# Nanobody substitutions against a nuclear transport factor 2 family protein

The target was a nuclear transport factor 2 family protein from *Priestia megaterium*.

Target sequence: MNYLPLSIGGFFQFANDNNYKNFMGVFTKDAYVFDEKKKIKGIEAIEKWSENAIFNPNVKFKIKNYTEQGDRITVTVEVDGDFDKTDLPSPLLIDHRFKLRSGKIEELICSETKHITS

Starting nanobody, numbered sequentially along the chain: QVQLVESGGGLVQPGGSLRLSCAASGIINVGLIVGWYRQAPGKQRELVARSQYLVPPIYADSVKGRFTISRDNDKSTVYLQMNSLKPEDTAVYYCNIKYLEVEGGGLAESWGQGTQVTVSS

In silico complex, binder last:
């Protein structure tokens, strides 16, 4: 299939649209996010994480690639926004690795995309 | 529930063009996956075009290069531009969206009532 599961597509669509309420609807109640070596568990913590990591800095995503391996889908996105870009690559590429339960995001692991040097 | 209303169908000569519209009502987002399907008499419903935000659209092989799916976020409307129409494009065209309900968080799907497209020489 050449499309993303609805919750994964919604994650990026609602983030880019500043749709805070619908954004939180893509997660299971017991979901967790792993970002910058921190584990963020549960809806309340994830909402605070999204405010700090996505909405307050006006982050916008551009999907570059996605792959499926087992029960996980990895989406590679170009990330831009109102954050300090000192010592960051340009463009900044972040892998978002999703696991779903009943069509909603149960786990999200964010990591900087590894580049194979030319 | 999201209500979908298709329009823009009609009778056209081979080689002509039509633009179908699908307006979604009662919802602040257009939907997560939007698509156009068609069903000719005596045939199964088939996918014509599908679009997902930030993902390249998908087209049936029979319409590639002739049809273009698009959306207008401000009007919660999805379009299908149909160029170089052929008699085999004659069908009822249906709009479909798959979306996440805000309350309850469930996955949902809505279909339009359909609009007739007839390509006749």

The structures and binding effects described here, however plausible, were computed rather than measured.

## Variant 1: V102F

V102F, in the binder's CDR3, ranked level with the starting design. Val102 had only grazed target Lys21 and Asn22, whereas phenylalanine lay against target Phe14, Asn22 and Gly25 and hydrogen-bonded through its backbone to target Lys104. The added contacts brought no clear benefit, and valine stayed.

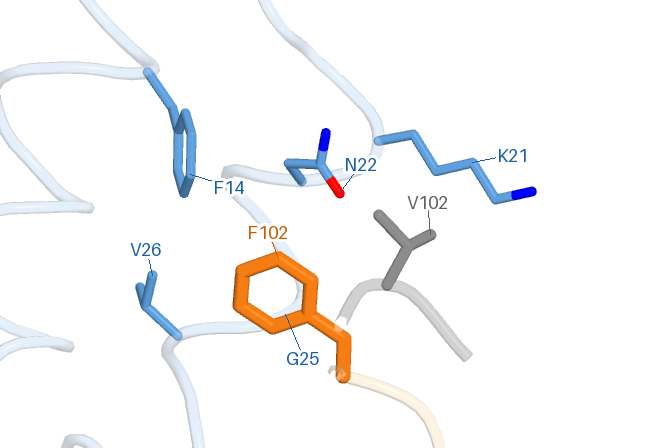
V102F, with the old side chain gray, the new one orange, and target Phe14, Lys21, Asn22, Gly25 and Val26 blue. Only one of the repeated predictions is pictured each time, with dashes for its possible hydrogen bonds; the text goes by what most predictions agree on, which may be fewer bonds.

## Variant 2: Y53R, L100V and V102N

Combining Y53R in CDR2 with L100V and V102N in CDR3 scored far below the start. Binder Tyr53 had rested against target Phe12, Gln13 and Asn16, hydrogen-bonding to the last, while binder Leu100 had met target Val26. The variant could not be placed reliably, and no single substitution could be blamed.

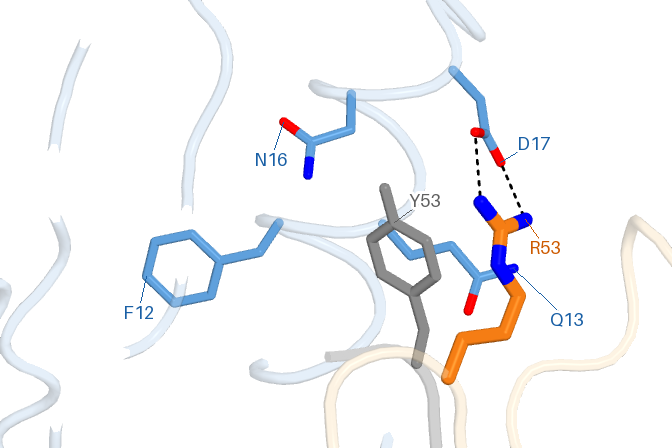
Y53R beside target Phe12, Gln13, Asn16 and Asp17.

## Variant 3: V102Y

V102Y left predicted affinity essentially unchanged. Tyrosine replaced valine's glancing contacts with packing and a hydrogen bond to target Lys21. As neither aromatic residue had helped, this position appeared to accept bulk without rewarding it, and the starting design remained the current lead.

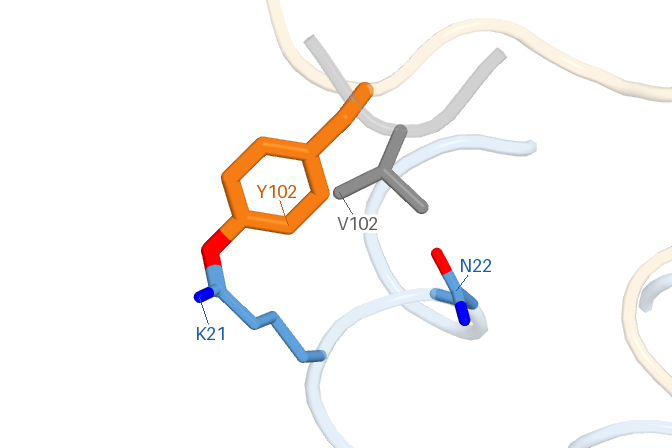
V102Y near target Lys21 and Asn22.

## Variant 4: L54Y, L100F and L107V

With L54Y in CDR2 and L100F and L107V in CDR3, the design ranked far worse. The three leucines had touched target Ile63, Val26 and Leu6, respectively. Larger rings may have crowded the interface, or the shorter valine may have left a gap, but no dependable structure emerged to distinguish these possibilities.

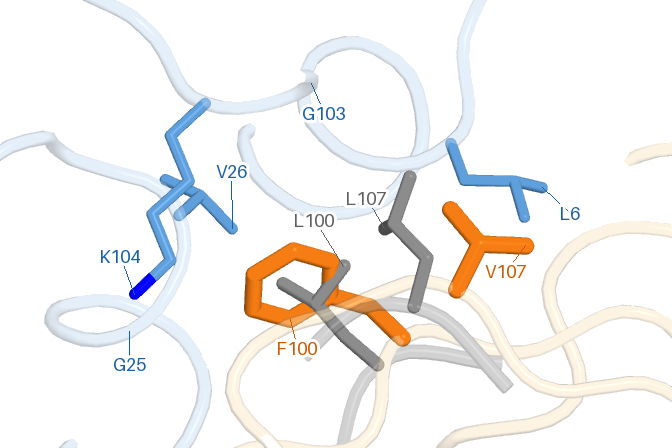
L100F and L107V with target Leu6, Gly25, Val26, Gly103 and Lys104.

## Variant 5: G105A

The CDR3 substitution G105A scored on a par with the current lead and was not kept. The backbone of binder Gly105 had hydrogen-bonded to target Lys104, while alanine made no lasting contact. That bond therefore seemed to contribute little.

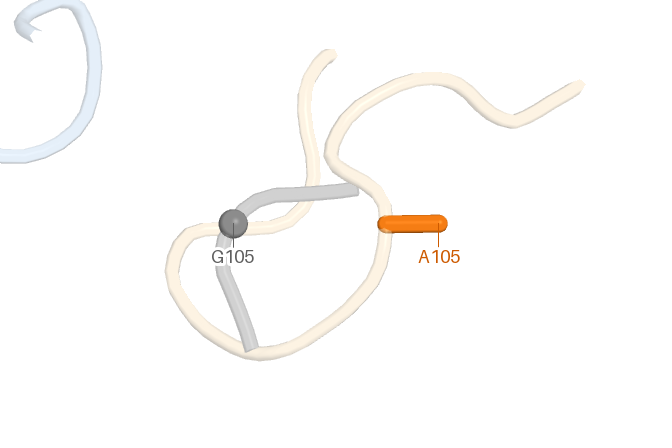
G105A, with the old binder laid onto the new pose and no target residue close enough to draw.

## Variant 6: L100S

Predicted affinity decreased with L100S. Leucine had made a hydrophobic contact with target Val26, and the serine variant's position on the target was uncertain. A small polar side chain probably could not cover this nonpolar surface.

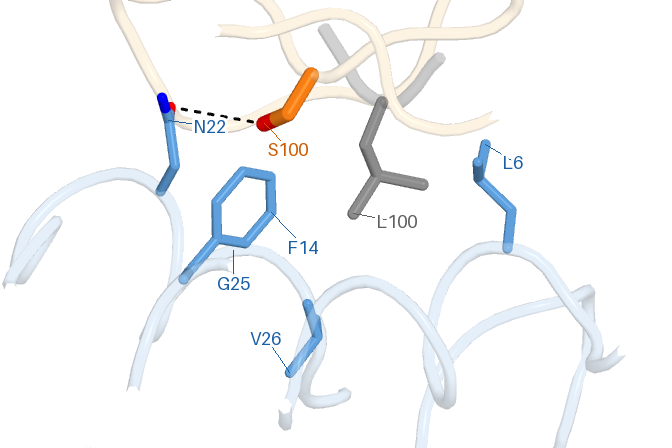
L100S among target Leu6, Phe14, Asn22, Gly25 and Val26.

## Variant 7: L100I

L100I ranked better and became the current lead. Isoleucine preserved the contact with target Val26 and also reached target Leu6 and Ser7. It matches leucine in size but branches closer to the backbone, so the gain plausibly came from a better-fitting hydrophobic shape.

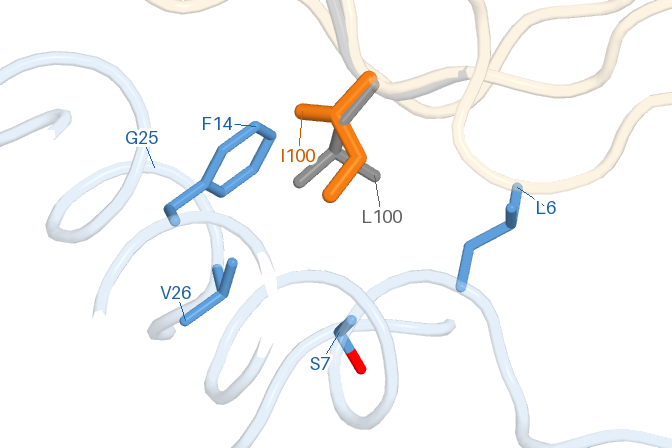
L100I among target Leu6, Ser7, Phe14, Gly25 and Val26.

## Variant 8: L32S, I58V and K98N

L32S in CDR1, I58V in CDR2 and K98N in CDR3 together scored below the new lead. Binder Leu32 had nestled among target Leu6, Gly10, Gln13 and Phe14, while binder Ile58 and Lys98 had touched target Asn2 and Leu6, respectively. Shortening all three side chains may have cost packing, although the resulting complex was too uncertain to show this.

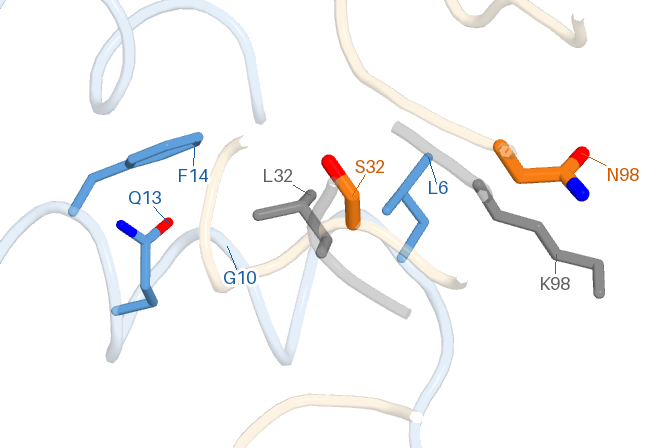
L32S and K98N with target Leu6, Gly10, Gln13 and Phe14.

## Variant 9: L32S

On its own, L32S ranked far worse than the current lead, and no reliable binding arrangement was found. Target Gly10 lacks a side chain, so leucine probably filled a hollow on the helix between target Leu6 and Phe14 that serine could not. The contacts did not explain why the preceding combination lost less.

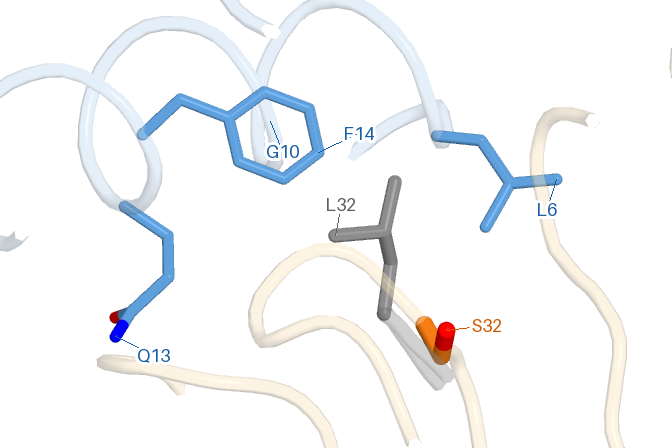
L32S facing target Leu6, Gly10, Gln13 and Phe14.

## Variant 10: L54P

L54P sharply decreased predicted affinity. Leucine had leaned on target Ile63, but the proline variant had no well-defined placement. Proline restricts the backbone and lacks an amide hydrogen, so it may have distorted CDR2.

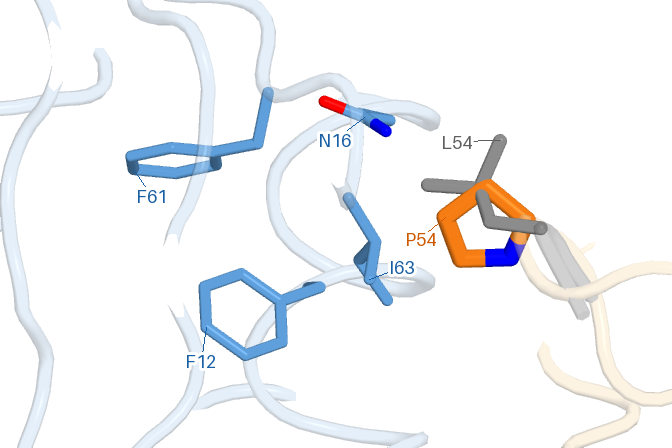
L54P near target Phe12, Asn16, Phe61 and Ile63.

## Variant 11: L54Q

L54Q scored far above the current lead and was carried forward alongside L100I. Glutamine retained the packing against target Ile63 and added hydrogen bonds to the backbone of target Phe61 and Ile63. Its methylene groups apparently stood in for leucine, while its amide satisfied backbone groups to which a hydrocarbon cannot bond.

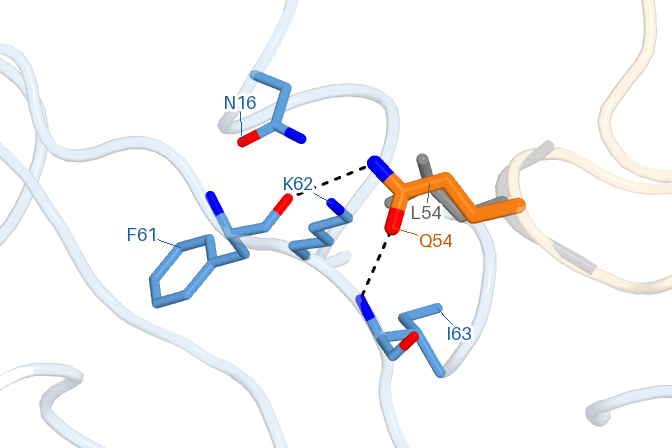
L54Q near target Asn16, Phe61, Lys62 and Ile63.

## Variant 12: G31A, V102L and L107D

Predicted affinity increased with G31A in CDR1 plus V102L and L107D in CDR3, and all three entered the current lead. Each position kept its partners: the backbone of binder Ala31 bonded to target Gln13, binder Leu102 lay against target Lys21 and Asn22, and binder Asp107 touched target Leu6.

Elsewhere, the backbone of binder Asn29 gained a hydrogen bond to target Asn19, and binder Ile100 lost contact with target Val26. A small adjustment of the loops may have helped, but no one substitution could be credited.

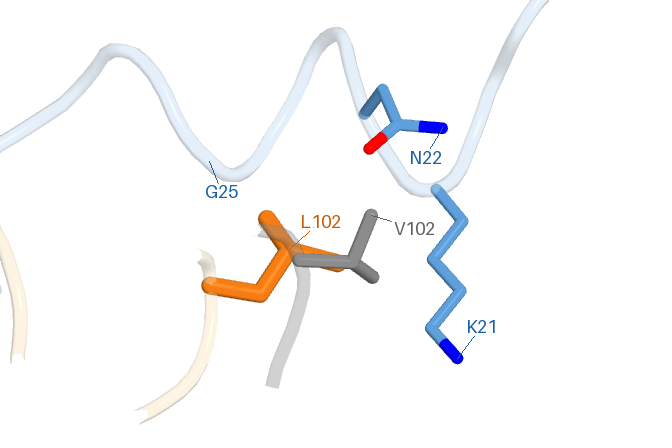
V102L beside target Lys21, Asn22 and Gly25.

## Variant 13: V55I

V55I, in CDR2, made no appreciable difference to the ranking and was not adopted. In the current lead, valine touched target Tyr66, and isoleucine extended this to target Leu4 and Ile63. Once again, wider contact did not amount to a better design.

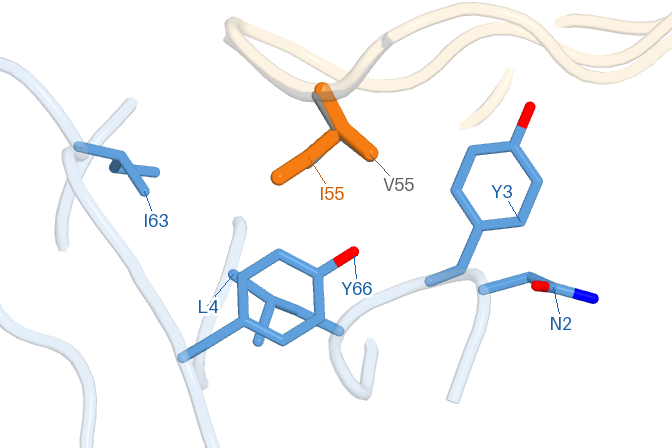
V55I with target Asn2, Tyr3, Leu4, Ile63 and Tyr66.

## Variant 14: N29F, L32G and L102V

N29F and L32G in CDR1, with the CDR3 reversion L102V, scored far below the current lead. Neither binder Phe29 nor Gly32 held a consistent contact, forfeiting the bond to target Asn19 and the packing around target Gly10. Binder Val102 merely brushed target Asn22.

Binder Tyr53 also lost its packing against target Phe12 and Asn16, and new contacts from binder Ala31 to target Phe14 and binder Val55 to target Leu4 did not compensate. Given the L32S result, losing Leu32 was a likely contributor, though it was not isolated here.

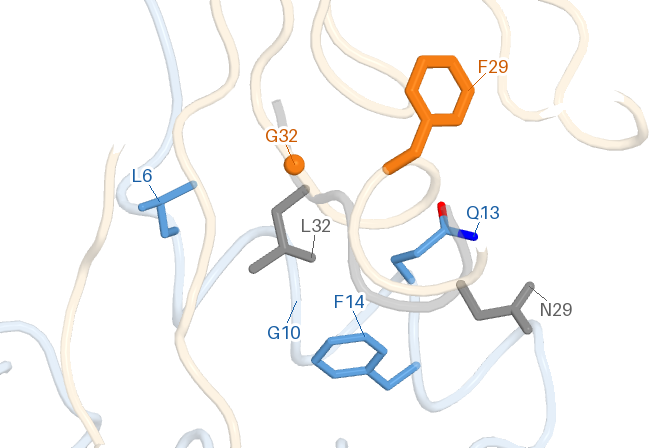
L32G and N29F with target Leu6, Gly10, Gln13 and Phe14.

## Variant 15: Y53L

Y53L ranked far worse. Leucine touched only target Gln13, giving up tyrosine's packing against target Phe12 and Asn16 and its hydrogen bond to the latter. Binder Asn29 also lost its bond to target Asn19, although binder Val55 gained contact with target Leu4. Leucine seemed to lack the reach and polar group suited to this site.

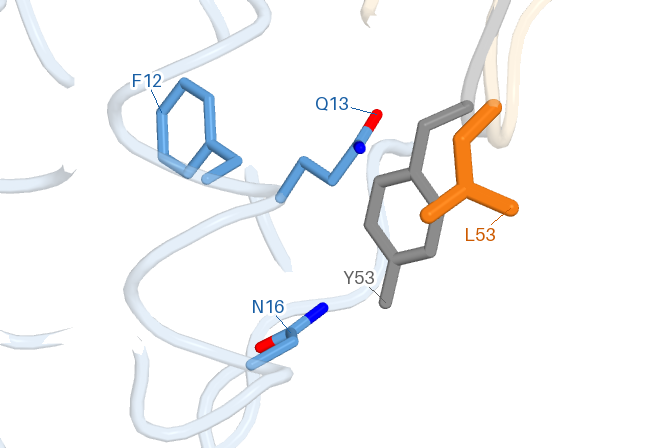
Y53L facing target Phe12, Gln13 and Asn16.

## Variant 16: Y53M

With Y53M, predicted affinity decreased, so tyrosine stayed. Methionine likewise contacted only target Gln13, and the bond from binder Asn29 to target Asn19 again disappeared. Both replacements suggested that hydrophobicity alone could not substitute for tyrosine's ring and hydroxyl. The contacts left methionine's milder penalty unexplained.

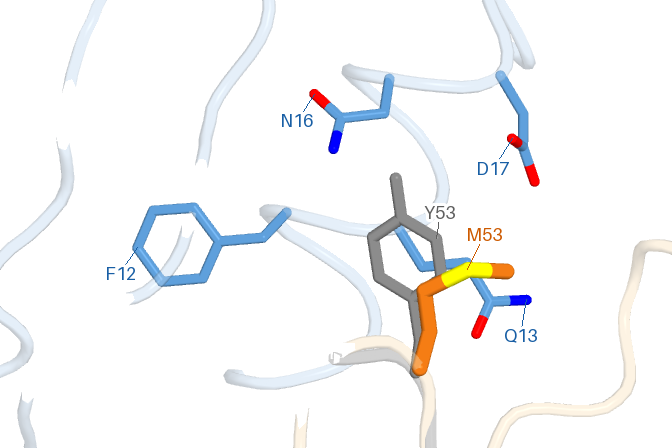
Y53M facing target Phe12, Gln13, Asn16 and Asp17.

## The final design: G31A, L54Q, L100I, V102L and L107D

Variant 12 was the best overall. It ranked far better than the start, and its interface was predicted with confidence.

Final sequence: QVQLVESGGGLVQPGGSLRLSCAASGIINVALIVGWYRQAPGKQRELVARSQYQVPPIYADSVKGRFTISRDNDKSTVYLQMNSLKPEDTAVYYCNIKYIELEGGGDAESWGQGTQVTVSS

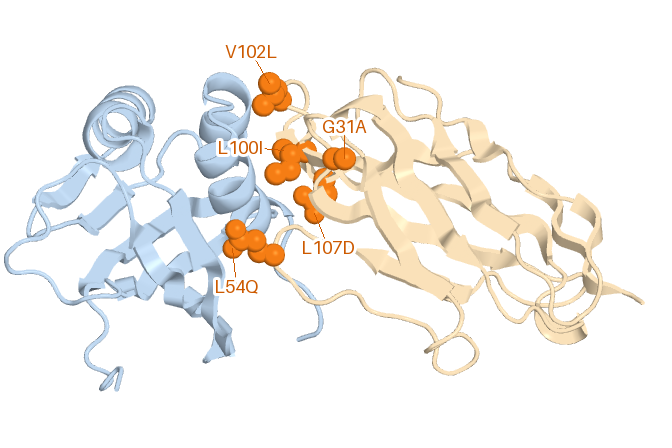
The whole final complex, with the target pale blue, the binder pale orange and side chains that differ from the start as orange spheres.

## What the predictions favored

The predictions favored a binder that covered the target helix from Leu6 to Asn16 and hydrogen-bonded to the backbone of a nearby strand. On the helix, this meant a sizeable hydrophobic side chain, leucine, at binder position 32 over target Gly10; tyrosine at position 53 to span target Phe12, Gln13 and Asn16; and isoleucine at position 100 against target Leu6 and Ser7. At the strand, glutamine at binder position 54 combined packing with bonds to target Phe61 and Ile63, giving the largest predicted gain.

Binder Ala31, Leu102 and Asp107 were favored as a set, whereas aromatic residues at 102, isoleucine at 55 and alanine at 105 offered no advantage. The predictions argued against shrinking binder Leu32, replacing Tyr53 with leucine or methionine, and placing proline at 54 or serine at 100.